User: The target is a carrier domain-containing protein from Acinetobacter.

Target sequence: MSHTALTLDGLRQTIANQLGIDASEIQNDDNLFMLGLDSVSLMTLVGQWREQGISVEFQDLVEEPTLEDWQLRLKLSPV

Starting minibinder: SRRARRHRELTGELKQAYEDNKGHFKSDAAEKKFKKFLAAFENNGHKLSIDEQEQVAKFMFRLVKKLT

Reply: The structures and binding effects here are computed estimates that only experiments could confirm.

User: The binder's Gln55, in helix 3, rests against target Met43. Is Gln55Met predicted to compromise binding relative to the start?

Reply: No, it roughly matches it, so the start remains the baseline. Methionine keeps the Met43 contact and also reaches target Phe58, but the added nonpolar contact brings no evident gain.

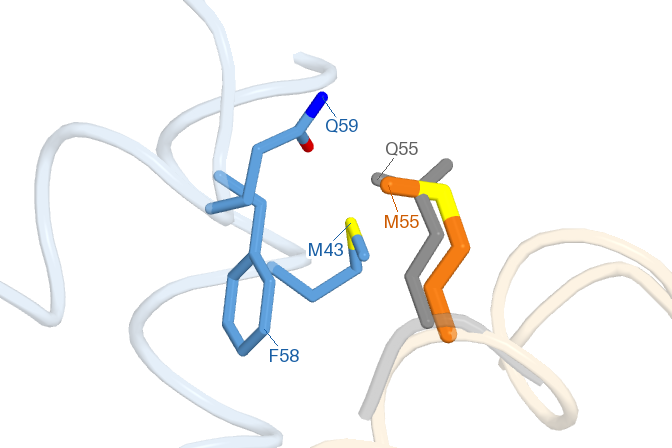
Gln55Met beside target Met43, Phe58 and Gln59, with the old side chain gray, the new one orange and target residues blue. Here and below, any dashes link polar atoms that lie close in one sampled model; the text goes by what most predictions agree on, which may be fewer bonds.

User: Phe37, in binder helix 2, lies against target Phe33, Asp38 and Ser39. In which direction does Phe37Gln push binding?

Reply: Upward, by prediction, and this design becomes the baseline. Glutamine still touches Asp38 and hydrogen-bonds to the target backbone at Leu37 and Ser39, as well as to the Ser39 side chain. Binder Lys33 also gains contact with target Met34. This patch likely prefers a hydrogen-bonding partner to an aromatic ring.

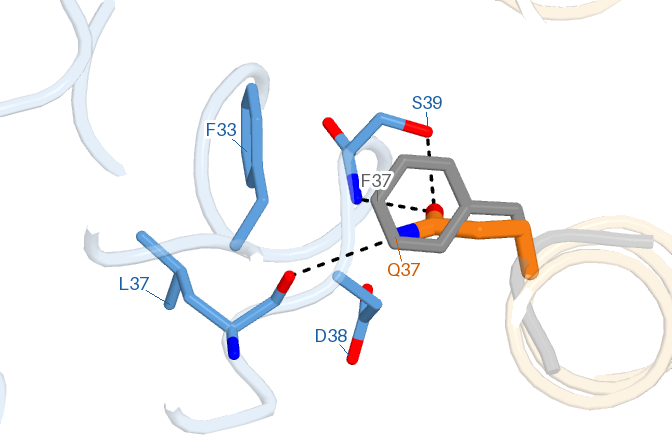
Phe37Gln with target Phe33, Leu37, Asp38 and Ser39.

User: Val56, in binder helix 3, sits against target Ser39, Met43 and Phe58. After Val56Trp, how well does this binder bind?

Reply: It is predicted to bind far less well, so valine stays. No reliable bound arrangement emerges, perhaps because tryptophan is too large for the space valine fills.

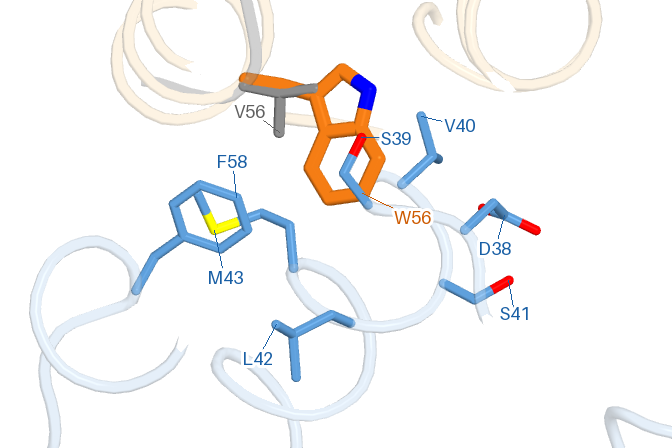
Val56Trp overlaid on the baseline pose, near target Ser39, Val40, Met43 and Phe58.

User: Binder Lys33, in helix 2, touches target Met34, while binder Phe59, in helix 3, meets target Phe33, Ser39, Phe58 and Val62. Does Lys33Tyr/Phe59Thr compromise binding?

Reply: Yes, predicted binding falls sharply, and neither swap is kept. Tyrosine only grazes target Phe33, threonine hardly reaches Ser39 and Phe58, and binder Arg62 loses its salt bridge to target Glu63. Removing the ring from a nonpolar patch is a plausible cause, though either swap could contribute.

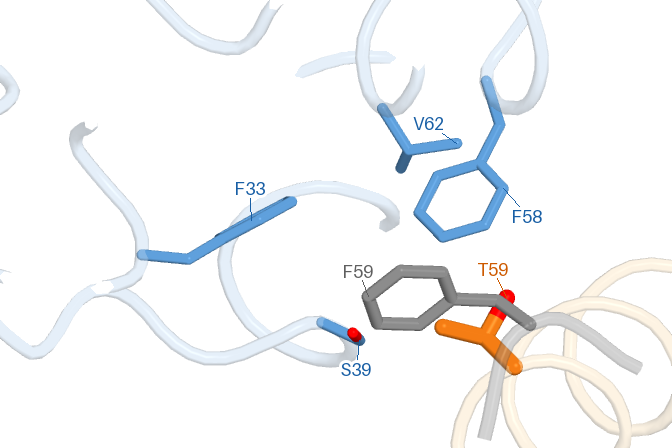
Phe59Thr with target Phe33, Ser39, Phe58 and Val62.

User: Leu48, in a binder loop, contacts target Val40 and Met43. Which way does Leu48Ala push binding?

Reply: Steeply downward in the prediction, so leucine stays. The binder cannot be placed with confidence. Alanine is probably too short to cover those two nonpolar side chains.

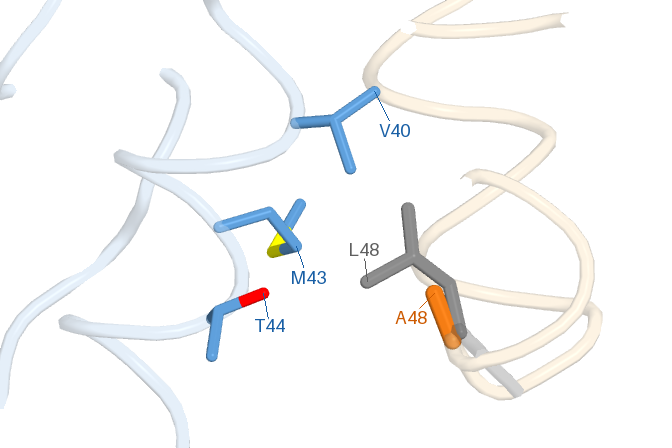
Leu48Ala overlaid on the baseline pose, near target Val40, Met43 and Thr44.

User: Lys36, in binder helix 2, leans on Gly36 in a target loop. How well does the design bind after Lys36His?

Reply: It is expected to bind better, and it becomes the baseline. Histidine hydrogen-bonds to the backbone of target Gly36. Lysine makes such a bond in the starting design too, so the advantage may be that a less flexible side chain holds it more steadily.

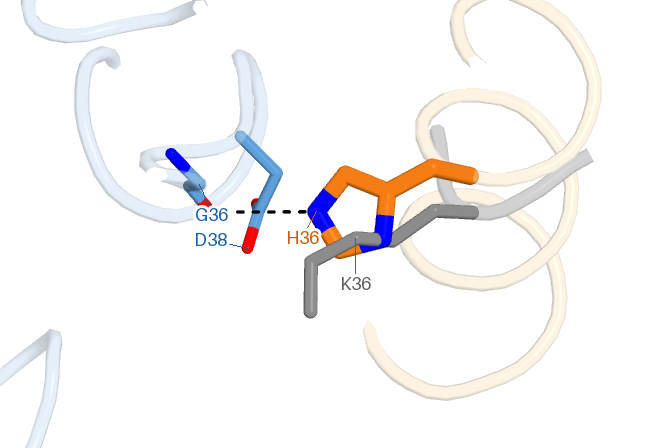
Lys36His with target Gly36 and Asp38.

User: Glu52, in binder helix 3, touches target Met43. Does Glu52Ile compromise binding relative to this baseline?

Reply: Yes, the computed loss is large, and the swap is dropped. With no dependable pose, there are no contacts to explain it. Isoleucine branches close to the backbone, which may fit poorly at this point in the helix.

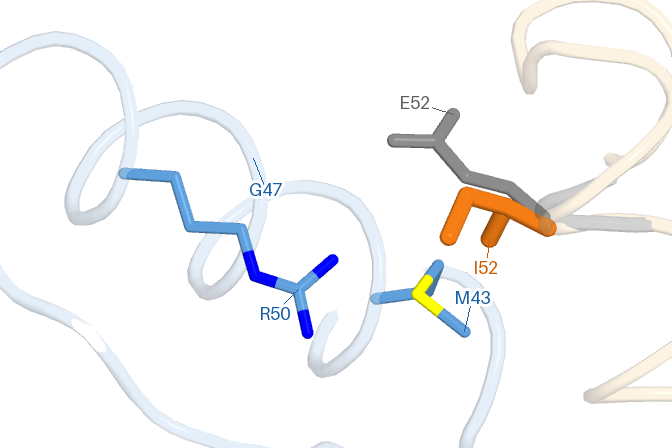
Glu52Ile overlaid on the baseline pose, near target Met43, Gly47 and Arg50.

User: Starting from that same glutamate against target Met43, in which direction does Glu52Phe push binding?

Reply: Predicted binding stays about level, and so the baseline is unchanged. Phenylalanine keeps Met43 and extends to target Gly47 and Arg50. Since a large nonpolar residue is tolerated, isoleucine's problem looks more like one of shape.

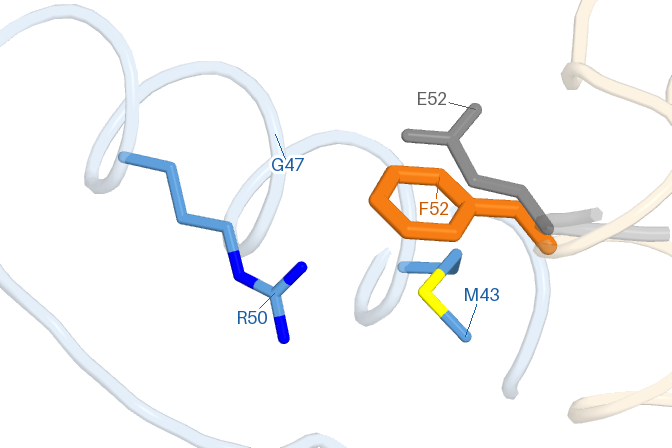
Glu52Phe with target Met43, Gly47 and Arg50.

User: The binder's loop residue Leu48 covers target Val40 and Met43, and its Met60, in helix 3, just brushes target Ser39. After Leu48Glu/Met60Glu, how well does it bind?

Reply: Much less well, by prediction, so both swaps are discarded. Glu48 keeps Met43 and hydrogen-bonds to target Thr44 but loses Val40, while Glu60 hydrogen-bonds to Ser39. The new bonds may not repay the lost nonpolar contact and the cost of drawing two charges out of water, though each swap's share is unknown.

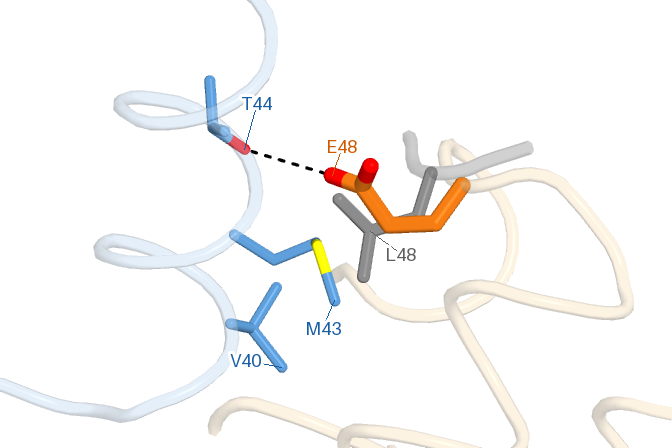
Leu48Glu with target Val40, Met43 and Thr44.

User: Phe41, in binder helix 2, rests on target Val40. Does Phe41Lys compromise binding?

Reply: No, modelled binding is about equal, and the baseline stands. Lysine also touches Val40, probably through the hydrocarbon part of its side chain, so a ring seems unnecessary here.

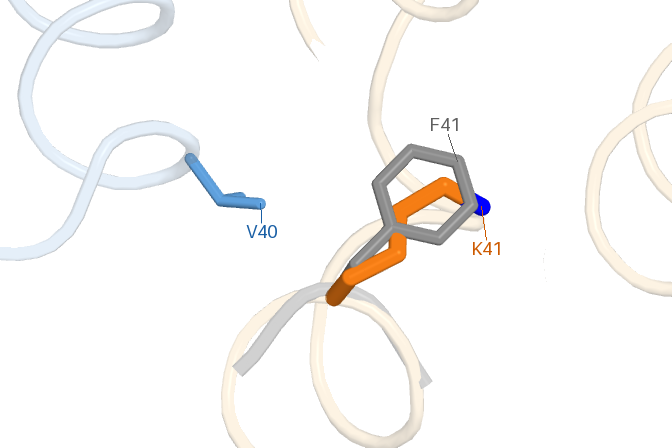
Phe41Lys with target Val40.

User: Binder Gly12, in helix 1, has no consistent target contact, while binder His36 hydrogen-bonds to the backbone of target Gly36. Which way does Gly12Glu/His36Asn push binding?

Reply: Downward in the prediction, so neither is kept. Neither new residue holds a steady contact with the target. The lost backbone bond is the likeliest reason, although an indirect effect of Glu12 cannot be excluded.

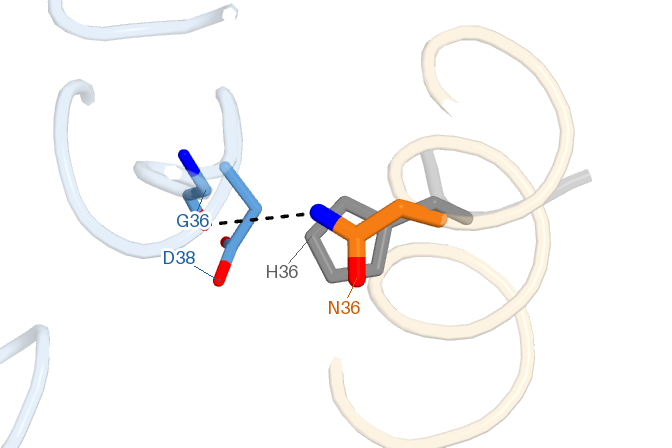
His36Asn with target Gly36 and Asp38.

User: Binder Phe59 sits among target Phe33, Ser39, Phe58 and Val62. How well does the design bind after Phe59Trp?

Reply: It is expected to bind far less well, and phenylalanine stays. No convincing complex is predicted. Tryptophan is also aromatic, but its larger double ring probably does not fit this patch.

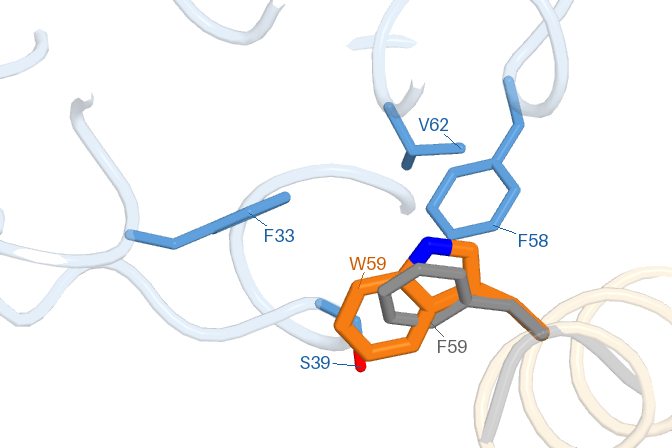
Phe59Trp overlaid on the baseline pose, near target Phe33, Ser39, Phe58 and Val62.

User: Binder Gln37 touches target Asp38 and hydrogen-bonds to the backbone and side chain of Ser39, while binder Glu52 touches target Met43. Does Gln37Glu/Glu52Gln compromise binding?

Reply: No, it is a predicted improvement, and both swaps enter the baseline. Glu37 keeps those interactions and fits more closely against Ser39, and Gln52 keeps Met43. Binder Lys33 gains hydrogen bonds to the target backbone at Phe33 and Leu37. A carboxylate may accept Ser39's hydrogen bonds better and help position Lys33, but neither swap can be credited alone.

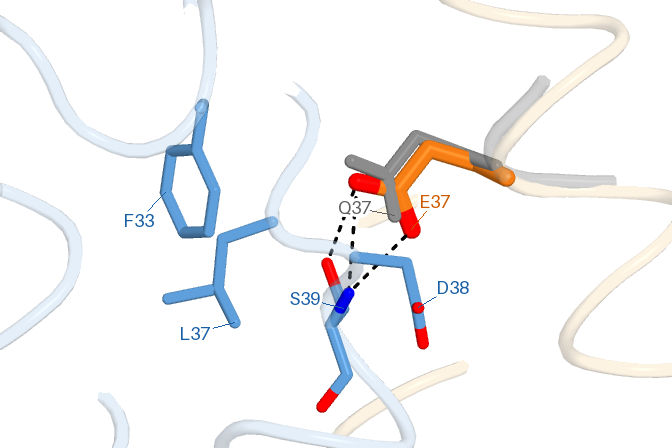
Gln37Glu with target Phe33, Leu37, Asp38 and Ser39.

User: Binder Val56 still meets target Ser39, Met43 and Phe58. In which direction does Val56Trp push binding from this baseline?

Reply: Far downward again, as computed, so valine stays. Tryptophan hydrogen-bonds to Ser39 and touches target Val40 but gives up Met43 and Phe58, and binder Lys33 loses its bond to target Phe33. This supports the idea that the ring cannot fit where valine sits.

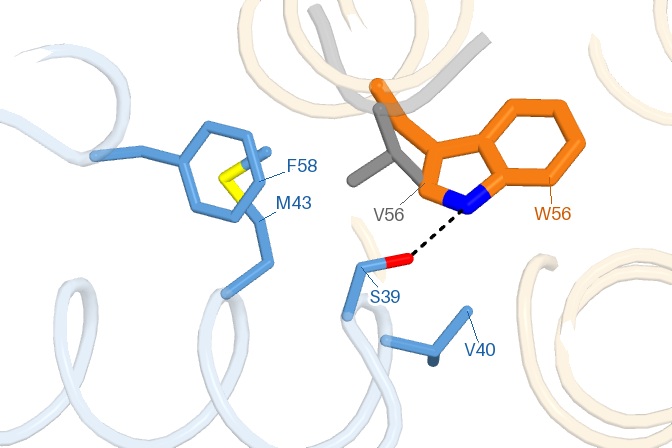
Val56Trp with target Ser39, Val40, Met43 and Phe58.

User: Binder Gln52 lies against target Met43. After Gln52Tyr, how well does this binder bind?

Reply: About as well as before, by prediction, so glutamine is retained. Tyrosine touches target Met43 and Gly47 and hydrogen-bonds to Arg50. As with phenylalanine, reaching farther along the target seems to add little.

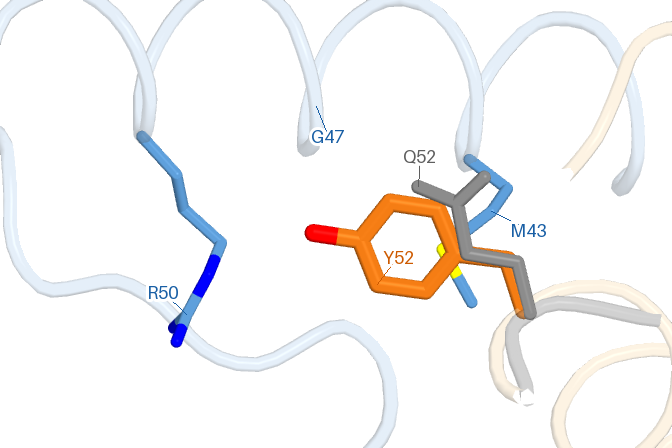
Gln52Tyr with target Met43, Gly47 and Arg50.

User: Binder Glu37 contacts target Asp38 and hydrogen-bonds to Ser39, and binder Val56 meets target Ser39, Met43 and Phe58. Does Glu37Leu/Val56Ile compromise binding?

Reply: Yes, severely in the prediction, and the baseline holds. Leucine touches only Asp38, while isoleucine keeps valine's contacts and adds target Val40. The binder shifts, its Lys33 loses its bonds to the target backbone, and its Phe41 leaves Val40. Leucine's side chain cannot hydrogen-bond to Ser39, which may explain the loss, but crowding by isoleucine could also matter.

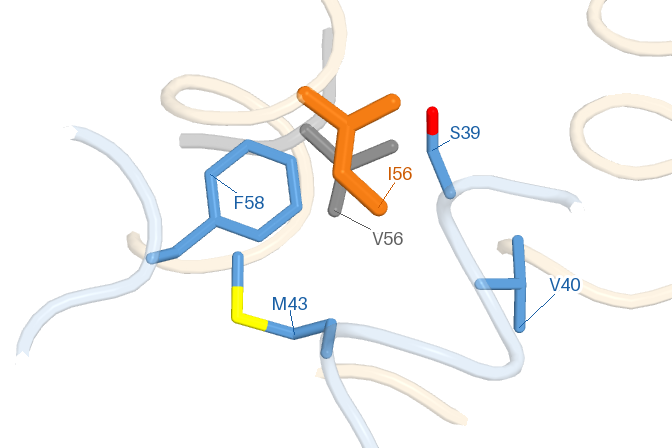
Val56Ile with target Ser39, Val40, Met43 and Phe58.

User: In the baseline, binder Phe41 rests on target Val40. Which way does Phe41Met push binding?

Reply: Neither way to speak of in the prediction, so phenylalanine remains. Methionine keeps the Val40 contact, and binder Ala40 now touches Val40 too. Several long side chains seem able to serve here.

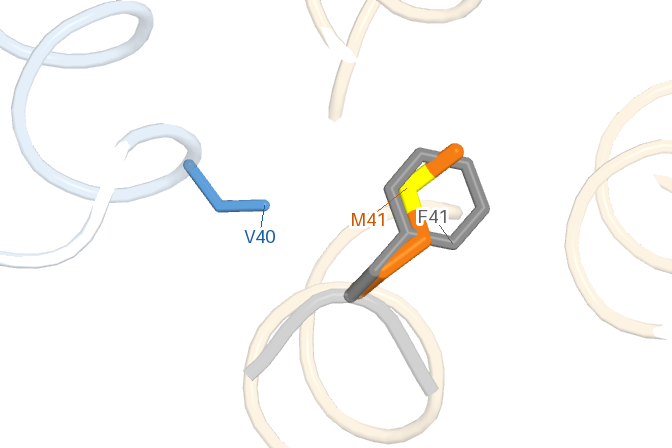
Phe41Met with target Val40.

User: Binder Glu37 sits against target Asp38 and Ser39, hydrogen-bonding to the serine's backbone and side chain. How well does the design bind after Glu37Arg?

Reply: It is predicted to bind far less well, with no trustworthy pose, so glutamate stays. Although arginine could in principle pair with Asp38, it is longer and donates hydrogen bonds where this site appears to want an acceptor.

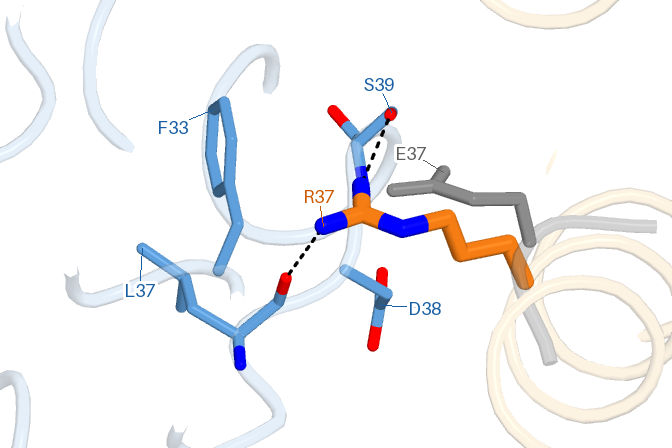
Glu37Arg overlaid on the baseline pose, near target Phe33, Leu37, Asp38 and Ser39.

User: Which design is best overall?

Reply: The one carrying Lys36His/Phe37Glu/Glu52Gln relative to the start. It is predicted to bind far better than the starting design, and its interface is modelled with confidence.

Final sequence: SRRARRHRELTGELKQAYEDNKGHFKSDAAEKKFKHELAAFENNGHKLSIDQQEQVAKFMFRLVKKLT

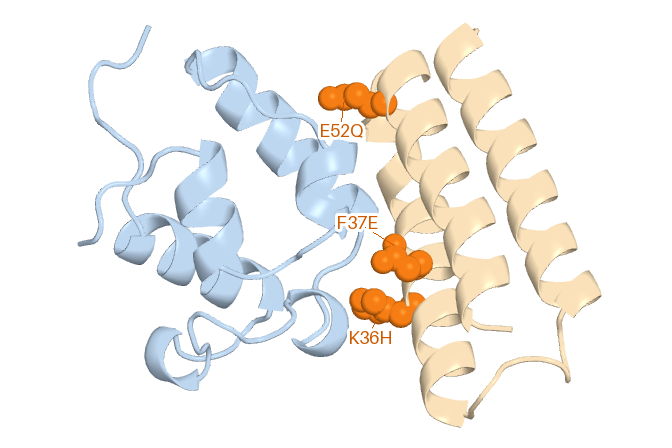
The whole final complex, with the target pale blue, the binder pale orange and side chains that differ from the start as orange spheres.

User: What does this target want from a binder?

Reply: The predictions favor a polar grip from binder helix 2 beside a closely fitted nonpolar patch. Position 37 does best with a hydrogen-bond acceptor for target Ser39: glutamine improves on phenylalanine, and the best design has glutamate. Nearby, binder His36 bonds to the target backbone at Gly36, and binder Lys33 does so at Phe33 and Leu37.

On the nonpolar side, they favor binder Leu48 over target Val40 and Met43, a compact Val56 against target Met43 and Phe58, and binder Phe59 against target Phe58 and Val62. Binder positions 41, 52 and 55 are more forgiving, but extra contacts there bring no clear predicted gain.

The predictions argue against tryptophan at binder position 56 or 59, alanine at 48, isoleucine at 52 and arginine at 37. Threonine at 59, glutamate at 48, leucine at 37 and asparagine at 36 also look unfavorable, though each appears only alongside another swap.